A single methionine lies among the helices of this site, flanked by hydrophobic side chains and close to several glutamates. The target is a DUF86 domain-containing protein from Campylobacterota, possibly one domain of a longer chain, and the binder is a nanobody.

Target sequence: MYDKEIVIDLLHHMIDATEKILHRNRDICSIDDYLQDDNSLMLLDSICMQLIAIGEAVKKIDKETDKKLFKNYTTIPWREVAGMRDILSHHYFDLNAEVVYEVTTEHILNLQTVLKEILNDYP

Starting nanobody: QVQLAESGGGLVQPGGSLRLSCSASGGIFGISRMGWYRQAPGKQRELVASIYFRRGGTTNYADSVKGRFTISRDNVEKRVYLEMNNLKPEDTAVYYCNAIRGFGLYWGQGTQVTVSS

Co-folded model of the target and the binder:
Amino acid sequence: MYDKEIVIDLLHHMIDATEKILHRNRDICSIDDYLQDDNSLMLLDSICMQLIAIGEAVKKIDKETDKKLFKNYTTIPWREVAGMRDILSHHYFDLNAEVVYEVTTEHILNLQTVLKEILNDYP
Amino acid sequence: QVQLAESGGGLVQPGGSLRLSCSASGGIFGISRMGWYRQAPGKQRELVASIYFRRGGTTNYADSVKGRFTISRDNVEKRVYLEMNNLKPEDTAVYYCNAIRGFGLYWGQGTQVTVSS
């Protein structure tokens, strides 16, 4: 039996992070928009930090639940989400922009939806 | 997991040509972008060329290879190719294939390209 309060707290933090990502990404129309100047690079870094935090929360929930929670929600590739720190830390800005653009434009809303579903199912 | 396998590297004289191939296996559905990076001794890994698998198939090239290298794809076999023409000693590097799928970034093991007289 795992601590429900810790898992619920982590799920809420992940949902909050997805909201921050969606808001910060609201004016991004292309990969190049991340790379125009120092302000754009700071925006990219801030989104990377939120994605890293989400990935770390997945690892913590898997540890807390002995990997039993996320196994029932197979539309999200939780192993890849958990690996975001390894991908995004201290690598090439261009490559990070490519990864972040794909995640934010195509996958983050579905992740948020599934996280909310997990919370609703969790009582 | 996506697994990537490169082939086609080797030793070639300046002005020569090589064709690199990269095949993807495992969970390959959803791969949105594949590309080639290279790393010369003592240097950072750098983009060479990339291609999207979405409608349109947009390509991108490093300035140093424009006009000499061409990236292409085979959607049926989930392969990308890098056709390298007019090779120069500065092109000597390990060439890595990579792929983006969902939240994942995957790398191949690399293939050596050596351009030397």

Numbering is sequential along each chain, with no antibody scheme applied. All structures and binding outcomes here are computational estimates, and none has been measured.

At the start, the binder's CDR3 sets F103 among the target's P77, E80, V81, M84, V103, H107 and L111, with I100 and L105 on neighbouring hydrophobic surface. Binder R33, R54 and R101 form salt bridges with target E98, E102 and E80, respectively. Each variant is compared with its parent, the best design so far.

## Variant 1: S50E and F103R

Together, S50E and F103R are predicted to weaken binding sharply. No reliable pose emerges. The CDR3 change puts a charge where phenylalanine fills a largely hydrophobic pocket, while the CDR2 change brings an acid near target E98. Either could be responsible.

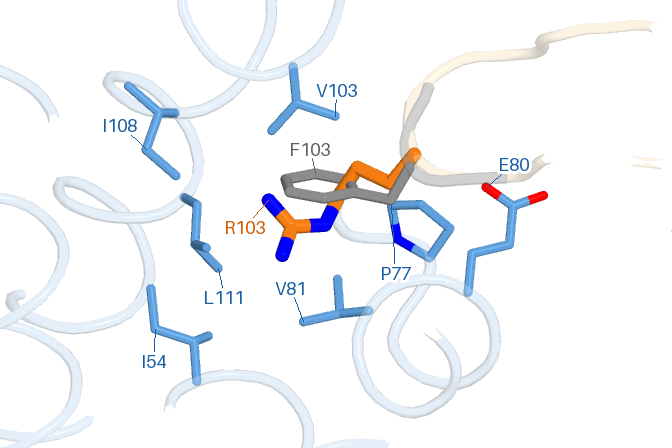
F103R is overlaid on the parent's pose near target P77, V81, V103 and L111, with the old side chain gray, the new one orange and target residues blue. Each close-up shows one of several predicted models, with close polar atoms joined by dashes; only those that persist from model to model count as bonds in the text.

## Variant 2: R101P

With R101P in CDR3, predicted affinity falls steeply. Arginine forms a salt bridge with target E80, whereas the proline variant cannot be placed with confidence. Besides removing the charge, proline restricts the backbone and may distort the loop that carries F103.

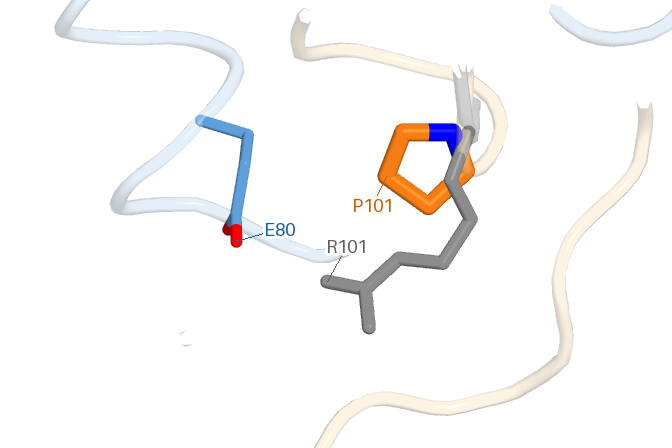
R101P is shown beside target E80.

## Variant 3: G104A and L105I

The CDR3 pair G104A and L105I comes out behind in the prediction. Alanine rests against target E80, which glycine only grazes, and isoleucine keeps leucine's contacts with target I87, L95 and V99. Framework L47 also gains contact with target D94, so the contacts do not explain the decline.

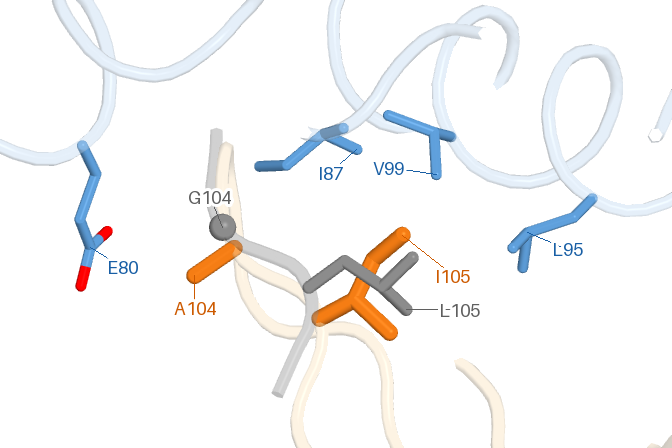
G104A and L105I are shown with target E80, I87, L95 and V99.

## Variant 4: S32A, R54K and G56E

Combining S32A, R54K and G56E is predicted to strengthen binding. In CDR1, alanine packs against target E102 where serine forms a hydrogen bond. In CDR2, lysine gives up arginine's salt bridge to E102 and its contact with target E106, while position 56 stays off the target. These losses offer no obvious reason for the gain. All three changes carry forward.

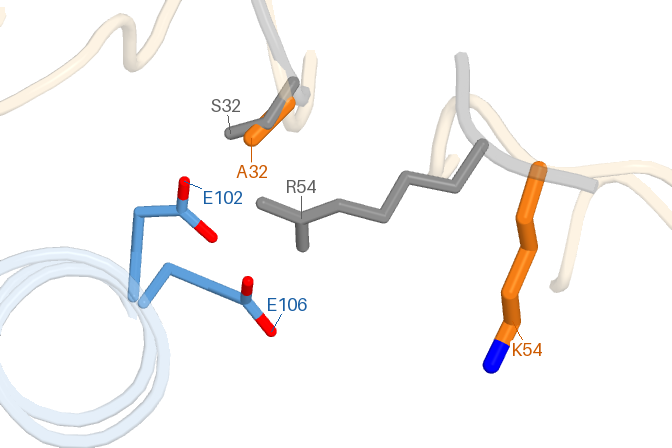
S32A and R54K are shown with target E102 and E106.

## Variant 5: F29E, R33Y and R101K

The variant with F29E, R33Y and R101K is superior by the score. In CDR1, tyrosine trades a salt bridge with target E98 for packing against target I31, and position 29 makes no lasting contact. R101 only brushes target E80 in this parent, and lysine leaves it. The backbone hydrogen bonds from binder F103 and G104 to E80 also disappear.

The new packing may help, but no change is isolated. Losing contact at 101 is evidently tolerable, which points to backbone strain as proline's problem. This becomes the parent.

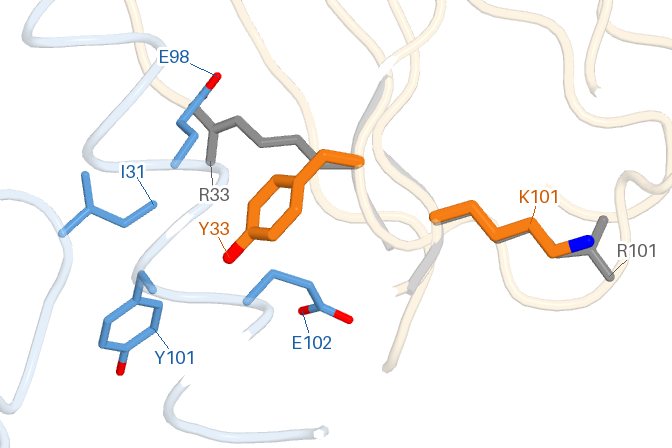
R33Y and R101K are shown with target I31, E98, Y101 and E102.

## Variant 6: Y52R

Y52R, in CDR2, is predicted to stabilize the complex. Tyrosine merely skims target E102 and E106, whereas arginine packs against target I31 and forms a salt bridge with E98. Its long aliphatic stem and charged tip plausibly suit a spot where hydrophobic and acidic residues meet. The gain comes despite a lost hydrogen bond from framework Y37 to the backbone of target L95, and R52 is kept.

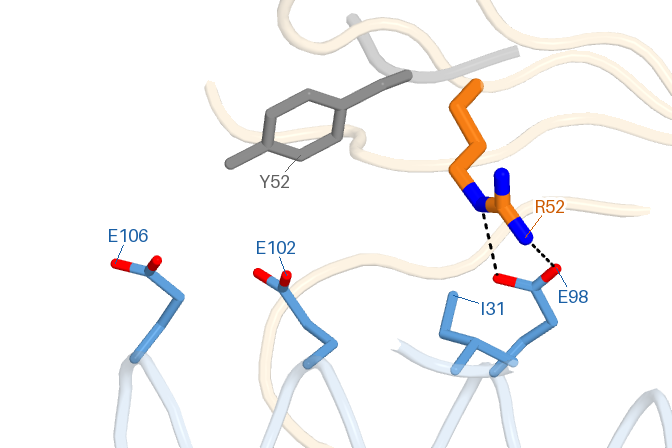
Y52R is shown with target I31, E98, E102 and E106.

## Variant 7: I100M and Y106V

Predicted affinity falls with I100M and Y106V, both in CDR3. Methionine retains isoleucine's contacts with target V99 and E102 but loses E98. Valine has no hydroxyl to keep tyrosine's hydrogen bond to target E80. Binder R52 and N60 gain contacts, apparently too little to compensate.

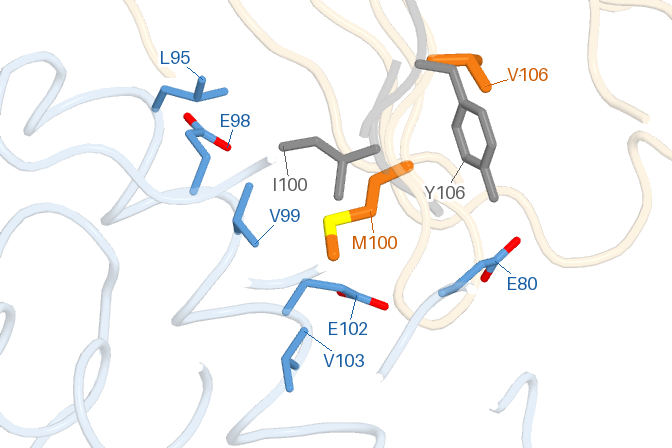
I100M and Y106V are shown with target E80, E98, V99 and E102.

## Variant 8: G30V

G30V leaves predicted binding about the same. This CDR1 glycine lies at the fringe of target E102, and valine finds no steady partner, so the position seems peripheral. The parent stays.

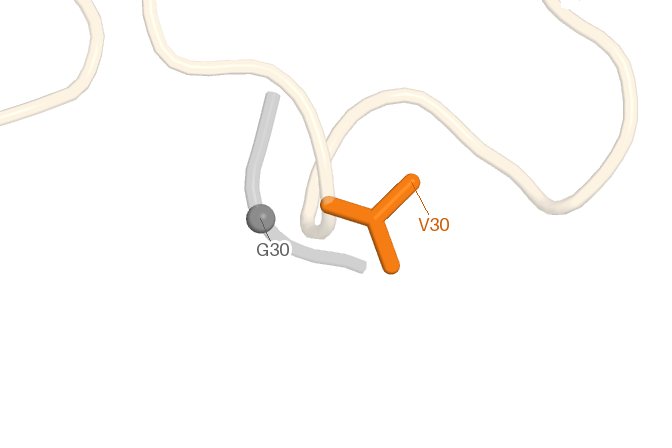
G30V is shown, with no target residue near enough to draw.

## Variant 9: Y33L and G102D

Y33L with G102D comes out level in the prediction. In this parent Y33 lies against target L95 and E98, and leucine keeps only E98. The CDR3 aspartate packs against target H107 but sits near the like charge of E80. Backbone hydrogen bonds to E80 return, as does the bond from binder Y37 to L95. Gains and losses may cancel, and neither change is kept.

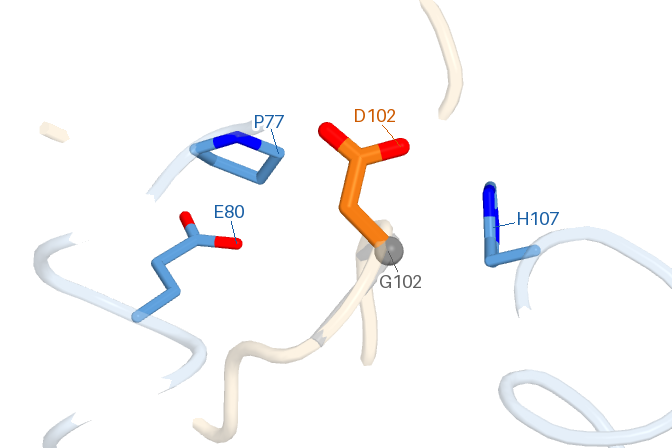
G102D is shown with target P77, E80 and H107.

## Variant 10: G102A and F103M

G102A and F103M are predicted to destabilize the complex severely. Alanine adds packing against target H107. Methionine occupies much of phenylalanine's pocket but misses target P77 and E80. Since a variant with aspartate at 102 is tolerated, the missing ring is the likelier cause, although it is not tested alone.

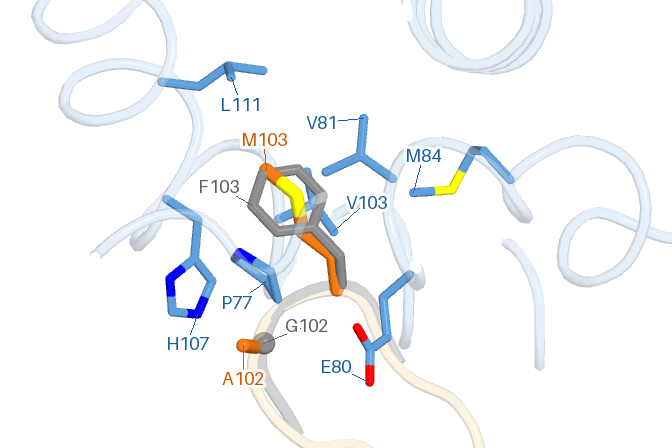
F103M and G102A are shown with target P77, E80, V81, M84 and H107.

## Variant 11: F103Y and G104F

The F103Y and G104F variant is far inferior by the score. Tyrosine keeps most pocket contacts and makes a backbone hydrogen bond to target E80, but loses L111. The new phenylalanine presses against target E80 and I87, and binder Y106 loses its hydrogen bond to E80. A hydroxyl may be unwelcome in the pocket, or bulk at 104 may crowd the loop.

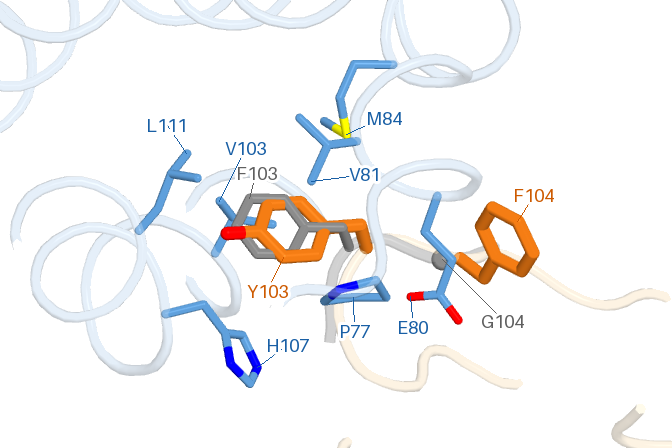
F103Y and G104F are shown with target E80, V81, M84 and L111.

## Variant 12: A32N, K54N and F103P

A32N, K54N and F103P together come out far behind in the prediction. No dependable pose is found. In this parent, A32 touches target E102 and K54 forms a salt bridge with it, which neutral asparagine cannot do. Proline at 103 removes the ring and constrains the backbone, probably the most disruptive of these changes.

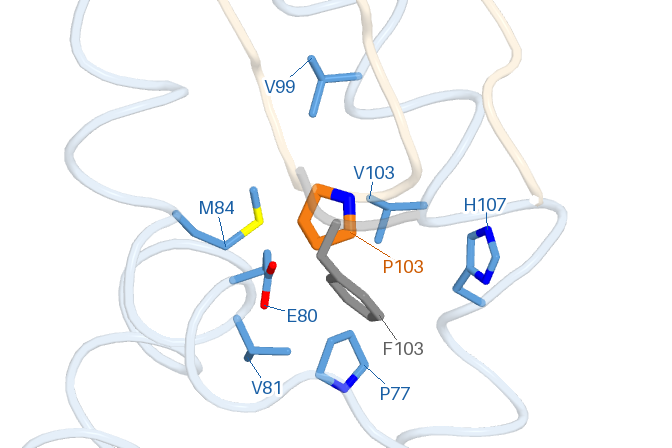
F103P is overlaid on the parent's pose among target P77, V81, M84, V103 and H107.

## Variant 13: G102Q, G104K and L105D

With G102Q, G104K and L105D, predicted affinity drops sharply. The pose is too uncertain to read contacts from. Long side chains replace the glycines flanking F103, and a charge replaces the leucine that covers target I87 and L95. Both crowding and a buried charge are plausible costs.

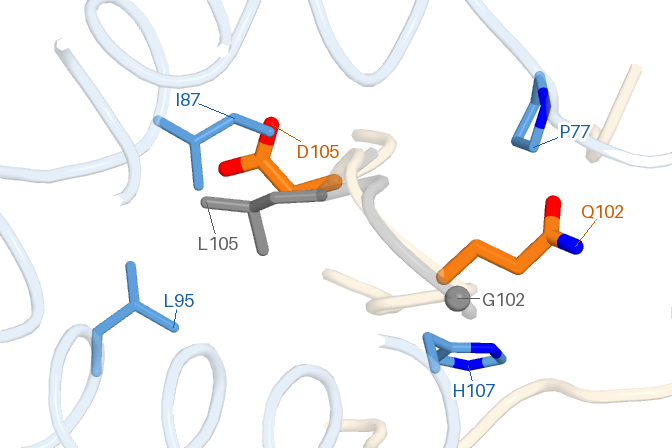
G102Q and L105D are shown with target P77, I87, L95 and H107.

## Variant 14: Y33K, R52Y and I100R

Y33K, R52Y and I100R are predicted to weaken binding greatly. The model settles on no convincing pose. R52Y undoes an earlier gain, removing the salt bridge to target E98, while the other changes put charges where the parent packs against target L95 and V99. Adding positive residues near acids is evidently not enough.

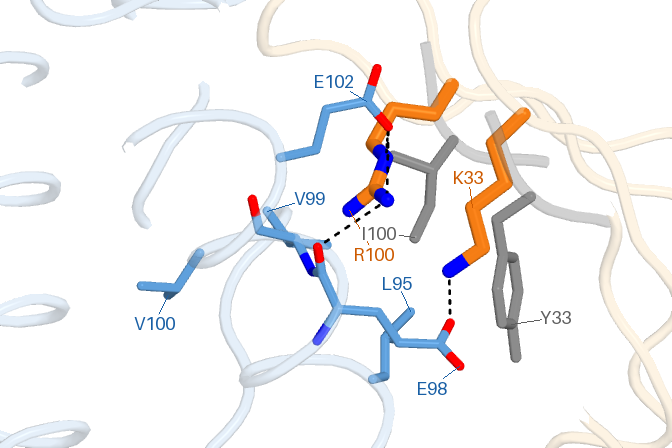
I100R and Y33K are shown with target L95, E98, V99 and E102.

## Variant 15: A32P and G104P

A32P with G104P is predicted to destabilize the complex heavily. Neither proline can be located reliably on the target. They replace an alanine touching target E102 and a glycine close to E80 and I87, and may force CDR1 or CDR3 out of shape.

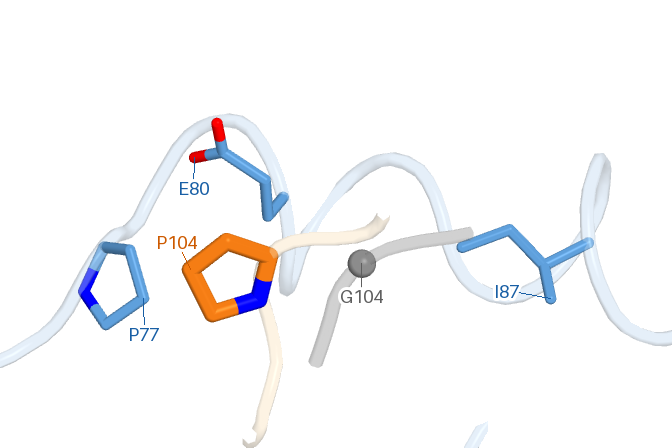
G104P is shown with target P77, E80 and I87.

## Variant 16: F53L and G57I

The CDR2 changes F53L and G57I come out ahead in the prediction. Neither position holds a steady target contact before or after, but their neighbours gain some. Binder R52 adds a salt bridge to target D32, K54 packs against E102, and R55 against Y101. The changes may reposition the loop, and both are kept.

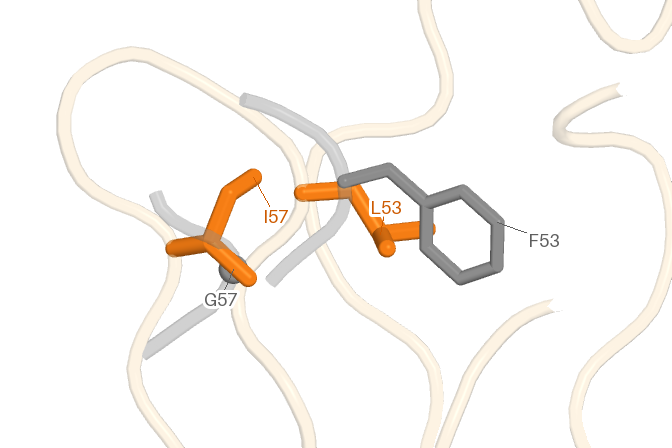
F53L and G57I are shown, with no target residue near enough to draw.

## What the target wants

The best design is variant 16, which is far superior to the start by the score and has a confidently modelled interface. It carries F29E, S32A, R33Y, Y52R, F53L, R54K, G56E, G57I and R101K.

Final nanobody: QVQLAESGGGLVQPGGSLRLSCSASGGIEGIAYMGWYRQAPGKQRELVASIRLKREITTNYADSVKGRFTISRDNVEKRVYLEMNNLKPEDTAVYYCNAIKGFGLYWGQGTQVTVSS

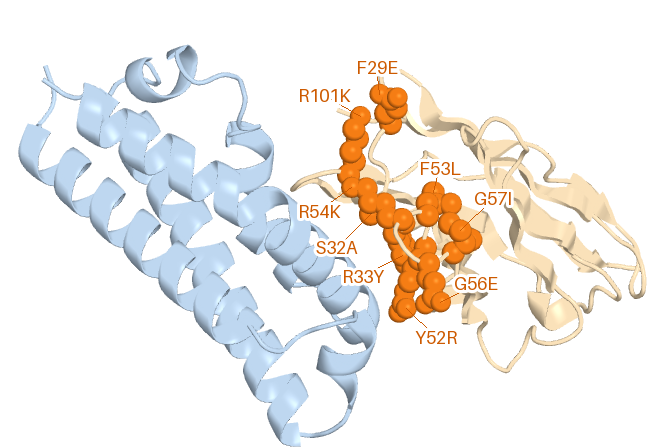
The final complex has the target in pale blue, the binder in pale orange and side chains that differ from the start as orange spheres.

The predictions favor a hydrophobic CDR3 core. Binder F103 fills the pocket formed by target P77, V81, V103, H107 and L111, while I100 covers V99 and L105 covers I87 and L95. Binder Y106 offers a hydrogen bond to target E80. Every variant that replaces F103 or G104 fares worse, although always alongside other changes.

Around that core, the predictions favor basic CDR2 side chains facing the target's acids: R52 with D32 and E98, K54 with E102, and R55 with E102 and E106. Arginine at 52 is the one gain traced to a single change. In CDR1, A32 and Y33 supply packing, with some latitude at 33, and framework R45 forms a backbone hydrogen bond with target Y92.

The predictions argue against proline in CDR3, bulk at 104, and charges at binder positions 100, 103 and 105.